User: The target is the tr-type G domain of bovine mitochondrial elongation factor Tu.

Target sequence: KPHVNVGTIGHVDHGKTTLTAAITKILAEGGGAKFKKYEEIDNAPEERARGITINAAHVEYSTAARHYAHTDCPGHADYVKNMITGTAPLDGCILVVAANDGPMPQTREHLLLARQIGVEHVVVYVNKADAVQDSEMVELVELEIRELLTEFGYKGEETPIIVGSALCALEQRDPELGLKSVQKLLDAVDTYIPVPT

Starting nanobody, numbered sequentially along the chain: DVQLVESGGGLVQAGGSLRLSCAASGFNFDTLAEYWGRQAPGKGREWVSGIAPDSGRAAYASSVKGRFTISRDNAKNTLYLQMNNLKPEDTALYYCAKKVYDEEAEWYWGQGTQVTVSS

The predicted pose of the binder on its target:
Amino acid sequence: KPHVNVGTIGHVDHGKTTLTAAITKILAEGGGAKFKKYEEIDNAPEERARGITINAAHVEYSTAARHYAHTDCPGHADYVKNMITGTAPLDGCILVVAANDGPMPQTREHLLLARQIGVEHVVVYVNKADAVQDSEMVELVELEIRELLTEFGYKGEETPIIVGSALCALEQRDPELGLKSVQKLLDAVDTYIPVPT
Amino acid sequence: DVQLVESGGGLVQAGGSLRLSCAASGFNFDTLAEYWGRQAPGKGREWVSGIAPDSGRAAYASSVKGRFTISRDNAKNTLYLQMNNLKPEDTALYYCAKKVYDEEAEWYWGQGTQVTVSS
């Protein structure tokens, strides 16, 4: 199976680490990953690179088609350090945006940095969809995300955007927002992010 | 100095129409999209509609879809909300909003224009 490097990007508290945990939980049931609890992911320090300490979580998981090395950086400063000093370049990113906030300052900054260092493919997960009262509000968030992607030179109209709730997936409730959304995300990552050559 | 100024509100009978305007000034910031929101007395803010600056793509809250139309006139730097078939539950302070990415994420809101729909 091809090896693909991915990372989660986005604003603090939008649920990057929750989504990482949900992915590992779902794939662990099929033998493709080891489940990591949310608390274990947040507390995993990164080994020092170039004399710089980076707080990051690293998980590995497999779909039927690919092996993934997935990096999740909890803080903005850790994200910047990881992108500058990382030993393996990312082949693609998962942009996490909370449905009740929309894009925020770190959403914009993380996406800009990803573009500047050559990440050409982004898949979007609109998280916390269970927290919005009017489902049409998600359409407004998607509109904002596609415009932001286009502003930074991504193909905003072609970018996969998956709507769900990583928390619902972890807690095994509301399968349409939970489990099925994470499965759709994995399918999008498998098909939209190219295999490195 | 960023300013958003709404106008066009007023008193109208149920089934009637109003057209709201939002004039923007003082912007040299990048913006993603422009929005209309509303706030009824004693209730929280509710998003009504948004429109993309480039494509003109629009989205609407379910409570107004089919009745309200958002549009933009870039030559006049003005955002519009055409409201048709108004209902008493549409009574609210209506405001336009933009998100600005300066040093911190901030929403800029206009002062609002009152729409009152009588039965």

The complexes are computer models, so every structure and binding outcome is predicted rather than measured.

The first design is E106D, in the binder's CDR3. What is your verdict: a help, a hindrance, or neither?

Model: The starting nanobody has no reliable placement on the target, so Glu106 has no contacts to report. The predicted verdict is neither, really. Aspartate shortens the side chain but keeps its charge, and the placement stays uncertain. The start remains the reference, meaning the best design so far.

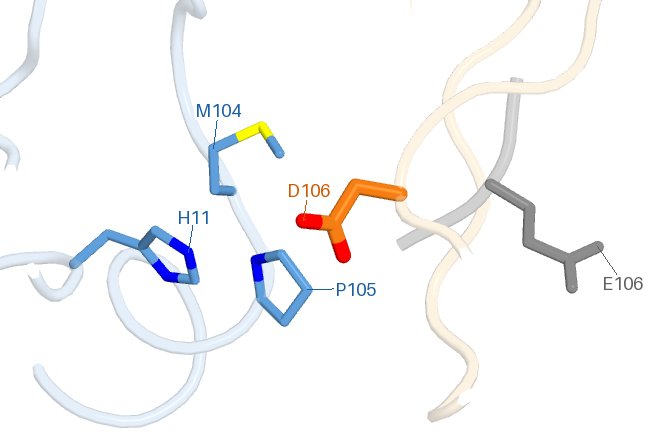
E106D near target His11, Met104 and Pro105, with the old side chain gray, the new one orange and target residues blue. Each close-up shows one of several predicted models, with close polar atoms joined by dashes; some don't hold up in repeat predictions, and the text doesn't count them.

User: Would E104L, at another CDR3 glutamate with unknown partners, bind less well than the reference?

Model: No, it is predicted to bind about as well. Trading this acid for a hydrophobic side chain still leaves the pose unsettled, and the replacement is dropped.

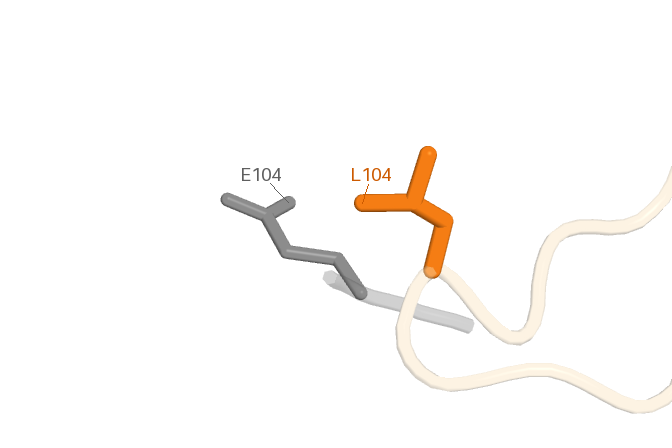
E104L, with the old binder overlaid on the new pose and no target residue close enough to draw.

User: Lys99 in CDR3 has no dependable contacts either. Could K99W cost the binder some grip?

Model: Yes, the modelled grip loosens. Losing a positive charge or adding a bulky ring might be responsible, but neither pose is trustworthy enough to tell. Lys99 stays.

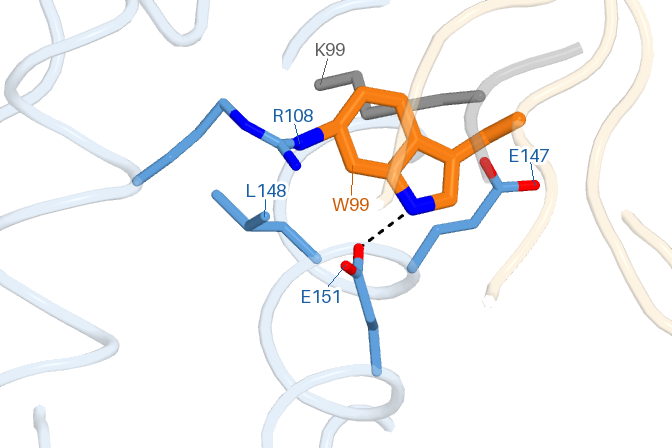
K99W near target Arg108, Glu147, Leu148 and Glu151, with the old binder overlaid on the new pose.

User: G50M+A105M enlarges two small residues, in CDR2 and CDR3, whose partners are also unknown. Help, hindrance, or neither?

Model: A hindrance, according to the prediction, so neither is kept. The binder still finds no clear position. A long methionine could crowd either site, but the two effects cannot be separated.

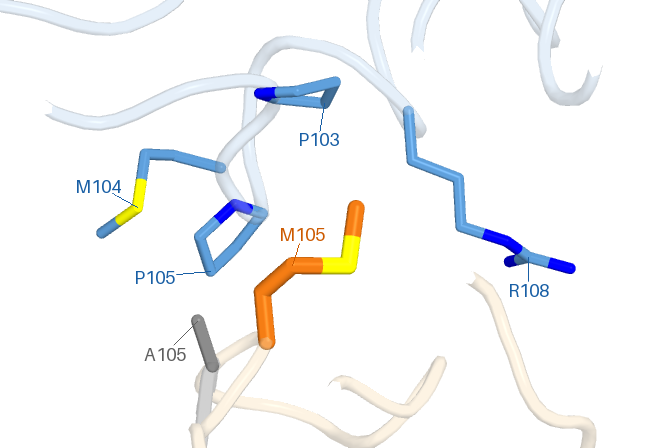
A105M near target Pro103, Met104, Pro105 and Arg108.

User: Back at the binder's Glu106, still without assigned contacts, would E106T bind less well than the reference?

Model: No, it is predicted to bind better, and it becomes the reference. The binder now takes a definite pose, although Thr106 makes no lasting contact with the target. Since aspartate here changes little, the benefit plausibly comes from shedding a negative charge while binding an acid-rich surface.

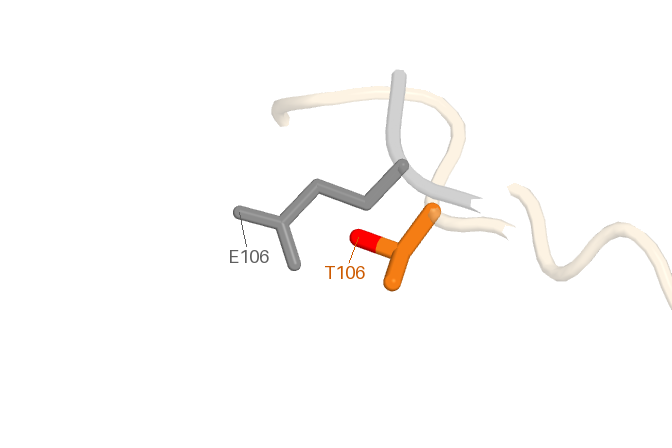
E106T, with no target residue near enough to show.

User: Could T106S, trimming a methyl group from that non-contacting threonine, loosen the grip?

Model: No, the computed grip stays about as before. Ser106 rests against target Met104 and binder Tyr35 meets target Met137, while binder Lys99 loses a hydrogen bond to the backbone of target Pro103. Either small, neutral hydroxyl side chain seems acceptable, and the reference keeps threonine.

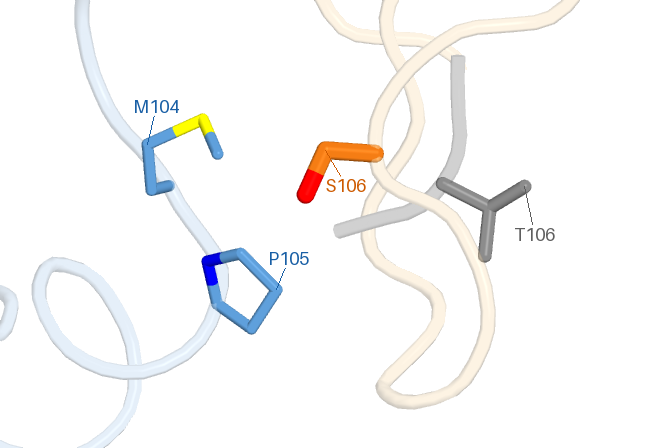
T106S beside target Met104 and Pro105, with the old binder overlaid on the new pose.

User: Asp54 in CDR2 sits close to the like charge of target Glu147. What is your verdict on D54Y?

Model: A large predicted hindrance: the binder no longer has a credible pose. Relieving repulsion would ordinarily help, so the contacts do not explain this. Perhaps aspartate supports the loop's shape, or tyrosine is too big. Asp54 is retained.

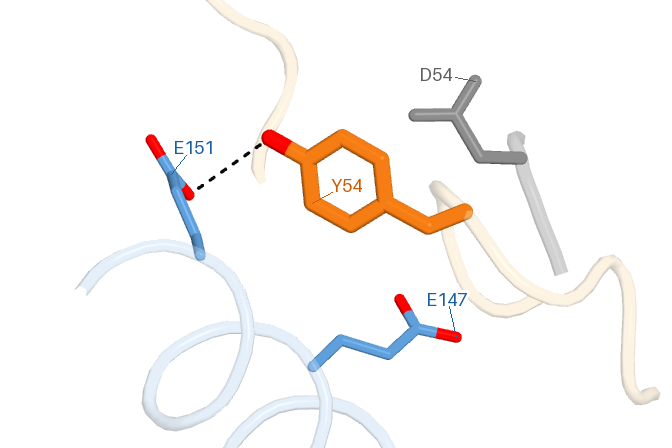
D54Y near target Glu147 and Glu151, with the old binder overlaid on the new pose.

User: Neither Glu34 in CDR1 nor Trp107 in CDR3 touches the target consistently. Would E34M+W107Y bind less well?

Model: No, it is predicted to bind far better, and both replacements enter the reference. The pose shifts, and Tyr107 lies against target Glu144 and hydrogen-bonds to it, while Met34 has no stable partner. The backbone of binder Ala33 now bonds to target Glu147, and binder Lys65 reaches target Glu136. Binder Asp54 escapes its closeness to Glu147, though binder Tyr35 loses a hydrogen bond to Glu144. Removing another acid may let the nanobody settle better on this acidic surface, but this design alone cannot divide the credit.

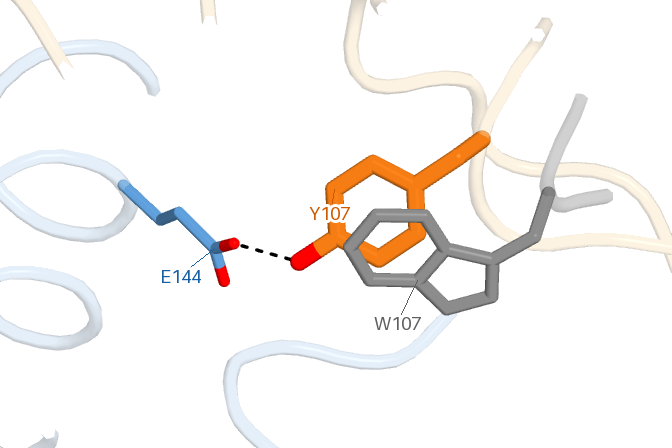
W107Y beside target Glu144.

User: Asn28 in CDR1 makes no regular contact. Could N28T cost any grip?

Model: No, the expected grip is much the same. Thr28 does not engage the target either, which probably explains the indifference. The reference is unchanged.

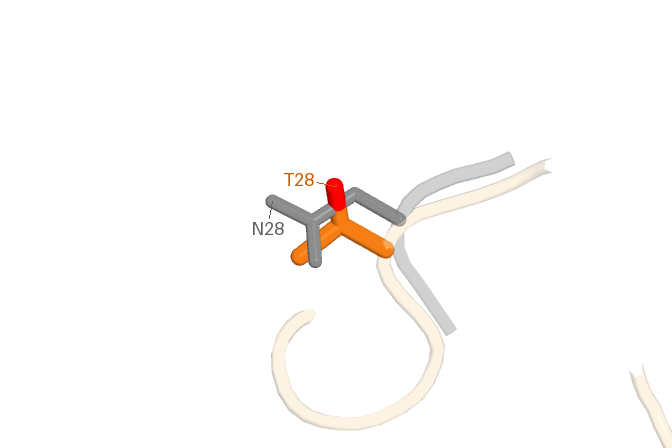
N28T, with no target residue within drawing range.

User: Tyr101 in CDR3 nestles among target Pro103, Met104, Pro105, Arg108 and Leu148. Is Y101I a help, a hindrance, or neither?

Model: A severe hindrance in the prediction. Ile101 touches only target Arg108 and Glu151. Contacts elsewhere rearrange too, and binder Ala33 loses its backbone bond to target Glu147. The broad aromatic ring probably covers this largely nonpolar patch in a way that a shorter, branched side chain cannot. Tyr101 stays.

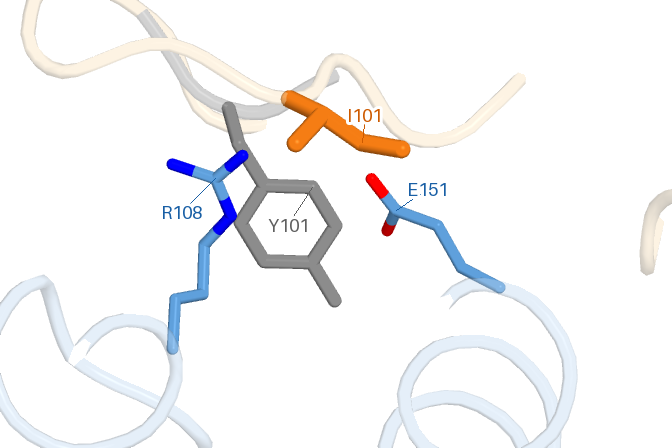
Y101I near target Arg108 and Glu151, with the old binder overlaid on the new pose.

User: Leu32 in CDR1 leans on target Glu147. Would L32K bind less well than the reference?

Model: No, its computed binding is better, making it the new reference. Lys32 still lies against Glu147 and adds a salt bridge to it. Lysine likely suits this spot because its hydrocarbon stem preserves the packing while its tip pairs with the acid.

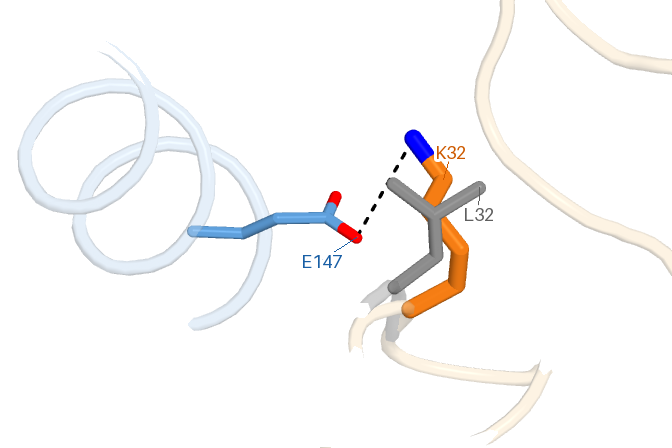
L32K beside target Glu147.

User: In CDR3, Val100 has no persistent contact, while Tyr107 touches and hydrogen-bonds to target Glu144. Could V100T+Y107W weaken the grip?

Model: No, the modelled grip holds about level, so the pair is not adopted. Thr100 finds no partner, and Trp107 keeps the packing against Glu144 without the hydrogen bond. Binder Tyr35 gains contact with target Leu143 and a bond to the backbone of Glu144, and binder Arg57 bonds to the backbone of target Glu157. These gains may offset the loss.

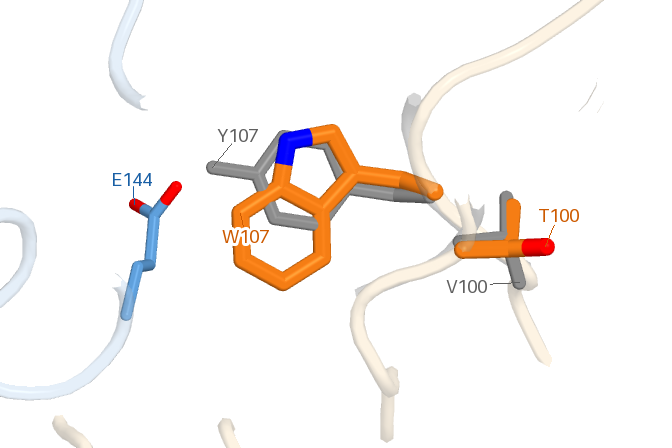
V100T+Y107W, shown with target Glu144.

User: What is your verdict on Y107W alone, replacing that same tyrosine bonded to target Glu144?

Model: A slight predicted help, enough to make it the reference. Trp107 again rests on Glu144, with the same gains at binder Tyr35 and Arg57. The previous design suggests that V100T adds nothing, or costs a little. Restoring tryptophan without penalty also points to E34M as the likelier source of the large gain from E34M+W107Y, although that replacement is never tested alone.

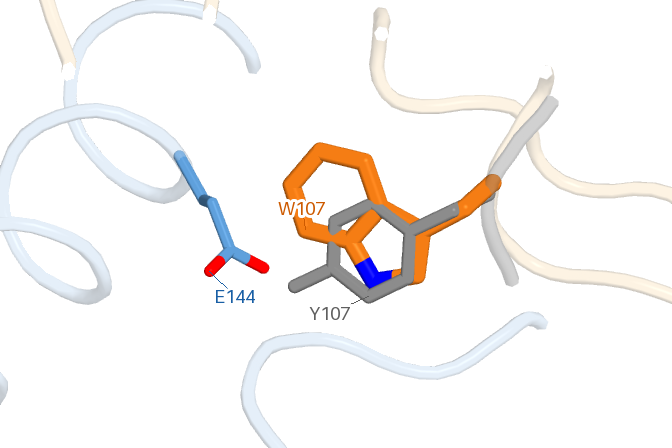
Y107W beside target Glu144.

User: Arg57 in CDR2 lies against target Leu143 and the like-charged Arg146, and holds target Glu157 through a salt bridge and a bond to its backbone. Binder Tyr101 covers target Pro103, Met104, Arg108 and Leu148. Would R57E+Y101I bind less well?

Model: Yes, far less well by the prediction, and both are discarded. Glu57 forms a salt bridge with Arg146 but faces the negative charge of Glu157. Ile101 reaches target Pro103, Pro105 and Arg108, missing Met104 and Leu148. The binder's framework residues Ala61 and Ser62 also lose contacts. Y101I is already very damaging alone, so the effect of the charge reversal is unclear, beyond its failure to rescue the design.

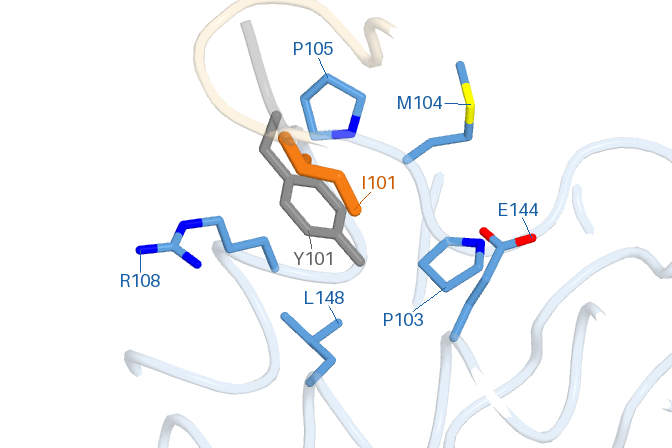
Y101I among target Pro103, Met104, Pro105, Arg108, Glu144 and Leu148.

User: In CDR1, Lys32 forms its salt bridge with target Glu147, and the backbone of Ala33 bonds to the same residue. Could K32L+A33V cost some grip?

Model: Yes, the predicted grip loosens, so the reference stands. Leu32 touches Glu147 without a salt bridge. Val33 keeps the backbone bond and adds packing against target Leu143 and Glu147, while binder Tyr35 loses its hold on Leu143. The missing charge pair is a likely cause, given the L32K result, but valine's own effect is unresolved.

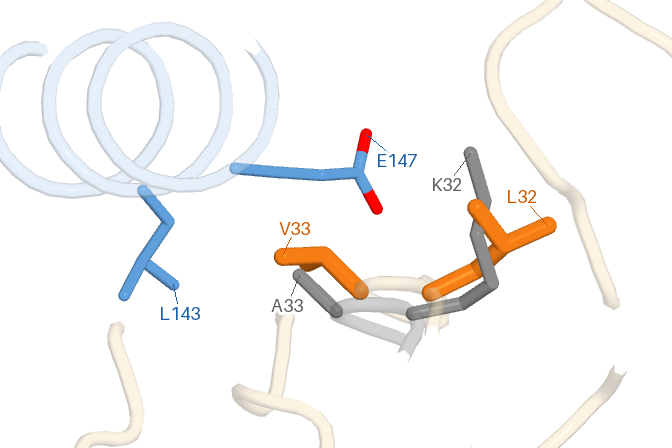
K32L+A33V beside target Leu143 and Glu147.

User: K32G removes the binder side chain that lies along target Glu147 and pairs with its charge. Help, hindrance, or neither?

Model: A major hindrance to computed binding, so Lys32 is kept. Gly32 makes a backbone hydrogen bond to Glu147, but both the packing and the salt bridge disappear. Binder Tyr35 and Arg57 also lose their bonds to the target backbone. This fits the idea that both lysine's stem and its charge contribute, and glycine may also make the loop too flexible.

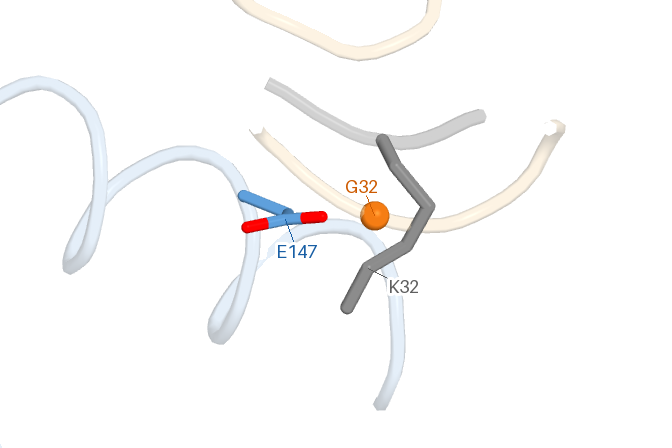
K32G beside target Glu147.

User: In CDR3, Asp102 only grazes target Pro105, and Trp107 rests on target Glu144. Would D102L+W107E bind less well than the reference?

Model: No, it is expected to bind about as well, and it is not carried forward. Leu102 meets target Phe152, and its backbone bonds to target Arg108 and Glu151. Glu107 has no lasting contact, while binder Lys32 gains a salt bridge with Glu151. A gain from one replacement may mask a loss from the other, or both may be roughly neutral.

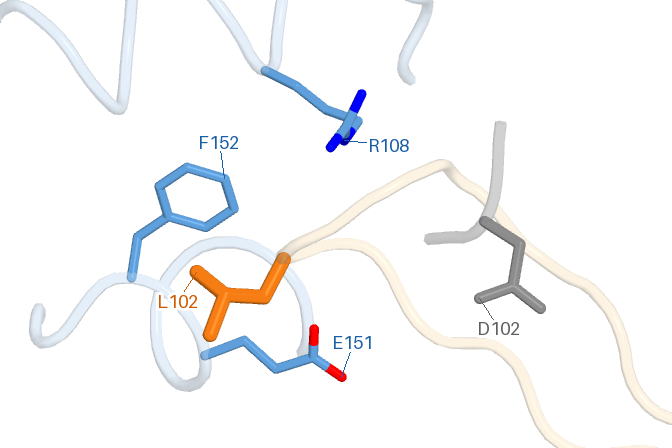
D102L near target Arg108, Glu151 and Phe152, with the old binder overlaid on the new pose.

User: Which design ranks best overall?

Model: The one that differs from the start by L32K+E34M+E106T, with tryptophan back at position 107. It is predicted to bind far better than the start, and its interface is modelled with confidence.

Its sequence: DVQLVESGGGLVQAGGSLRLSCAASGFNFDTKAMYWGRQAPGKGREWVSGIAPDSGRAAYASSVKGRFTISRDNAKNTLYLQMNNLKPEDTALYYCAKKVYDEEATWYWGQGTQVTVSS

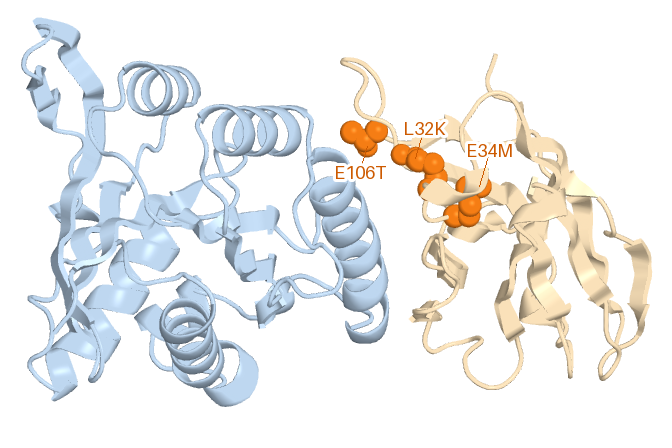
The whole final complex, with the target pale blue, the binder pale orange and the side chains of L32K+E34M+E106T as orange spheres.

User: What does this target want from a binder?

Model: The predictions favor a binder that complements an acidic helix and covers the largely nonpolar patch beside it. Long, positive side chains suit the acids: binder Lys32, Lys65 and Lys99 pair with target Glu147, Glu136 and Glu144 respectively, and binder Arg57 pairs with Glu157 in a target loop. The evidence is clearest at position 32, where lysine beats both leucine and glycine. At binder position 101, the predictions favor an aromatic tyrosine spanning target Pro103, Met104, Arg108 and Leu148.

In the model, binder aromatics Tyr35, Trp47 and Trp107 line the helix around target Leu140, Leu143 and Glu144. The binder's small Ala33, Ala59, Ala61 and Ser62 add close packing or hydrogen bonds, though none is varied alone. Binder position 106, which ends up against target Met104, does best with a small, neutral threonine or serine, and a neutral residue is probably preferable at 34.

The predictions argue against an acid at binder position 106 and probably 34, isoleucine at 101, glycine at 32, bulky rings in place of Asp54 or Lys99, and paired methionines at 50 and 105. They do not reward removing every acid, since E104L changes little and D54Y is strongly disfavored. They favor positive charge placed where it can reach a target acid, with the aromatic packing left intact.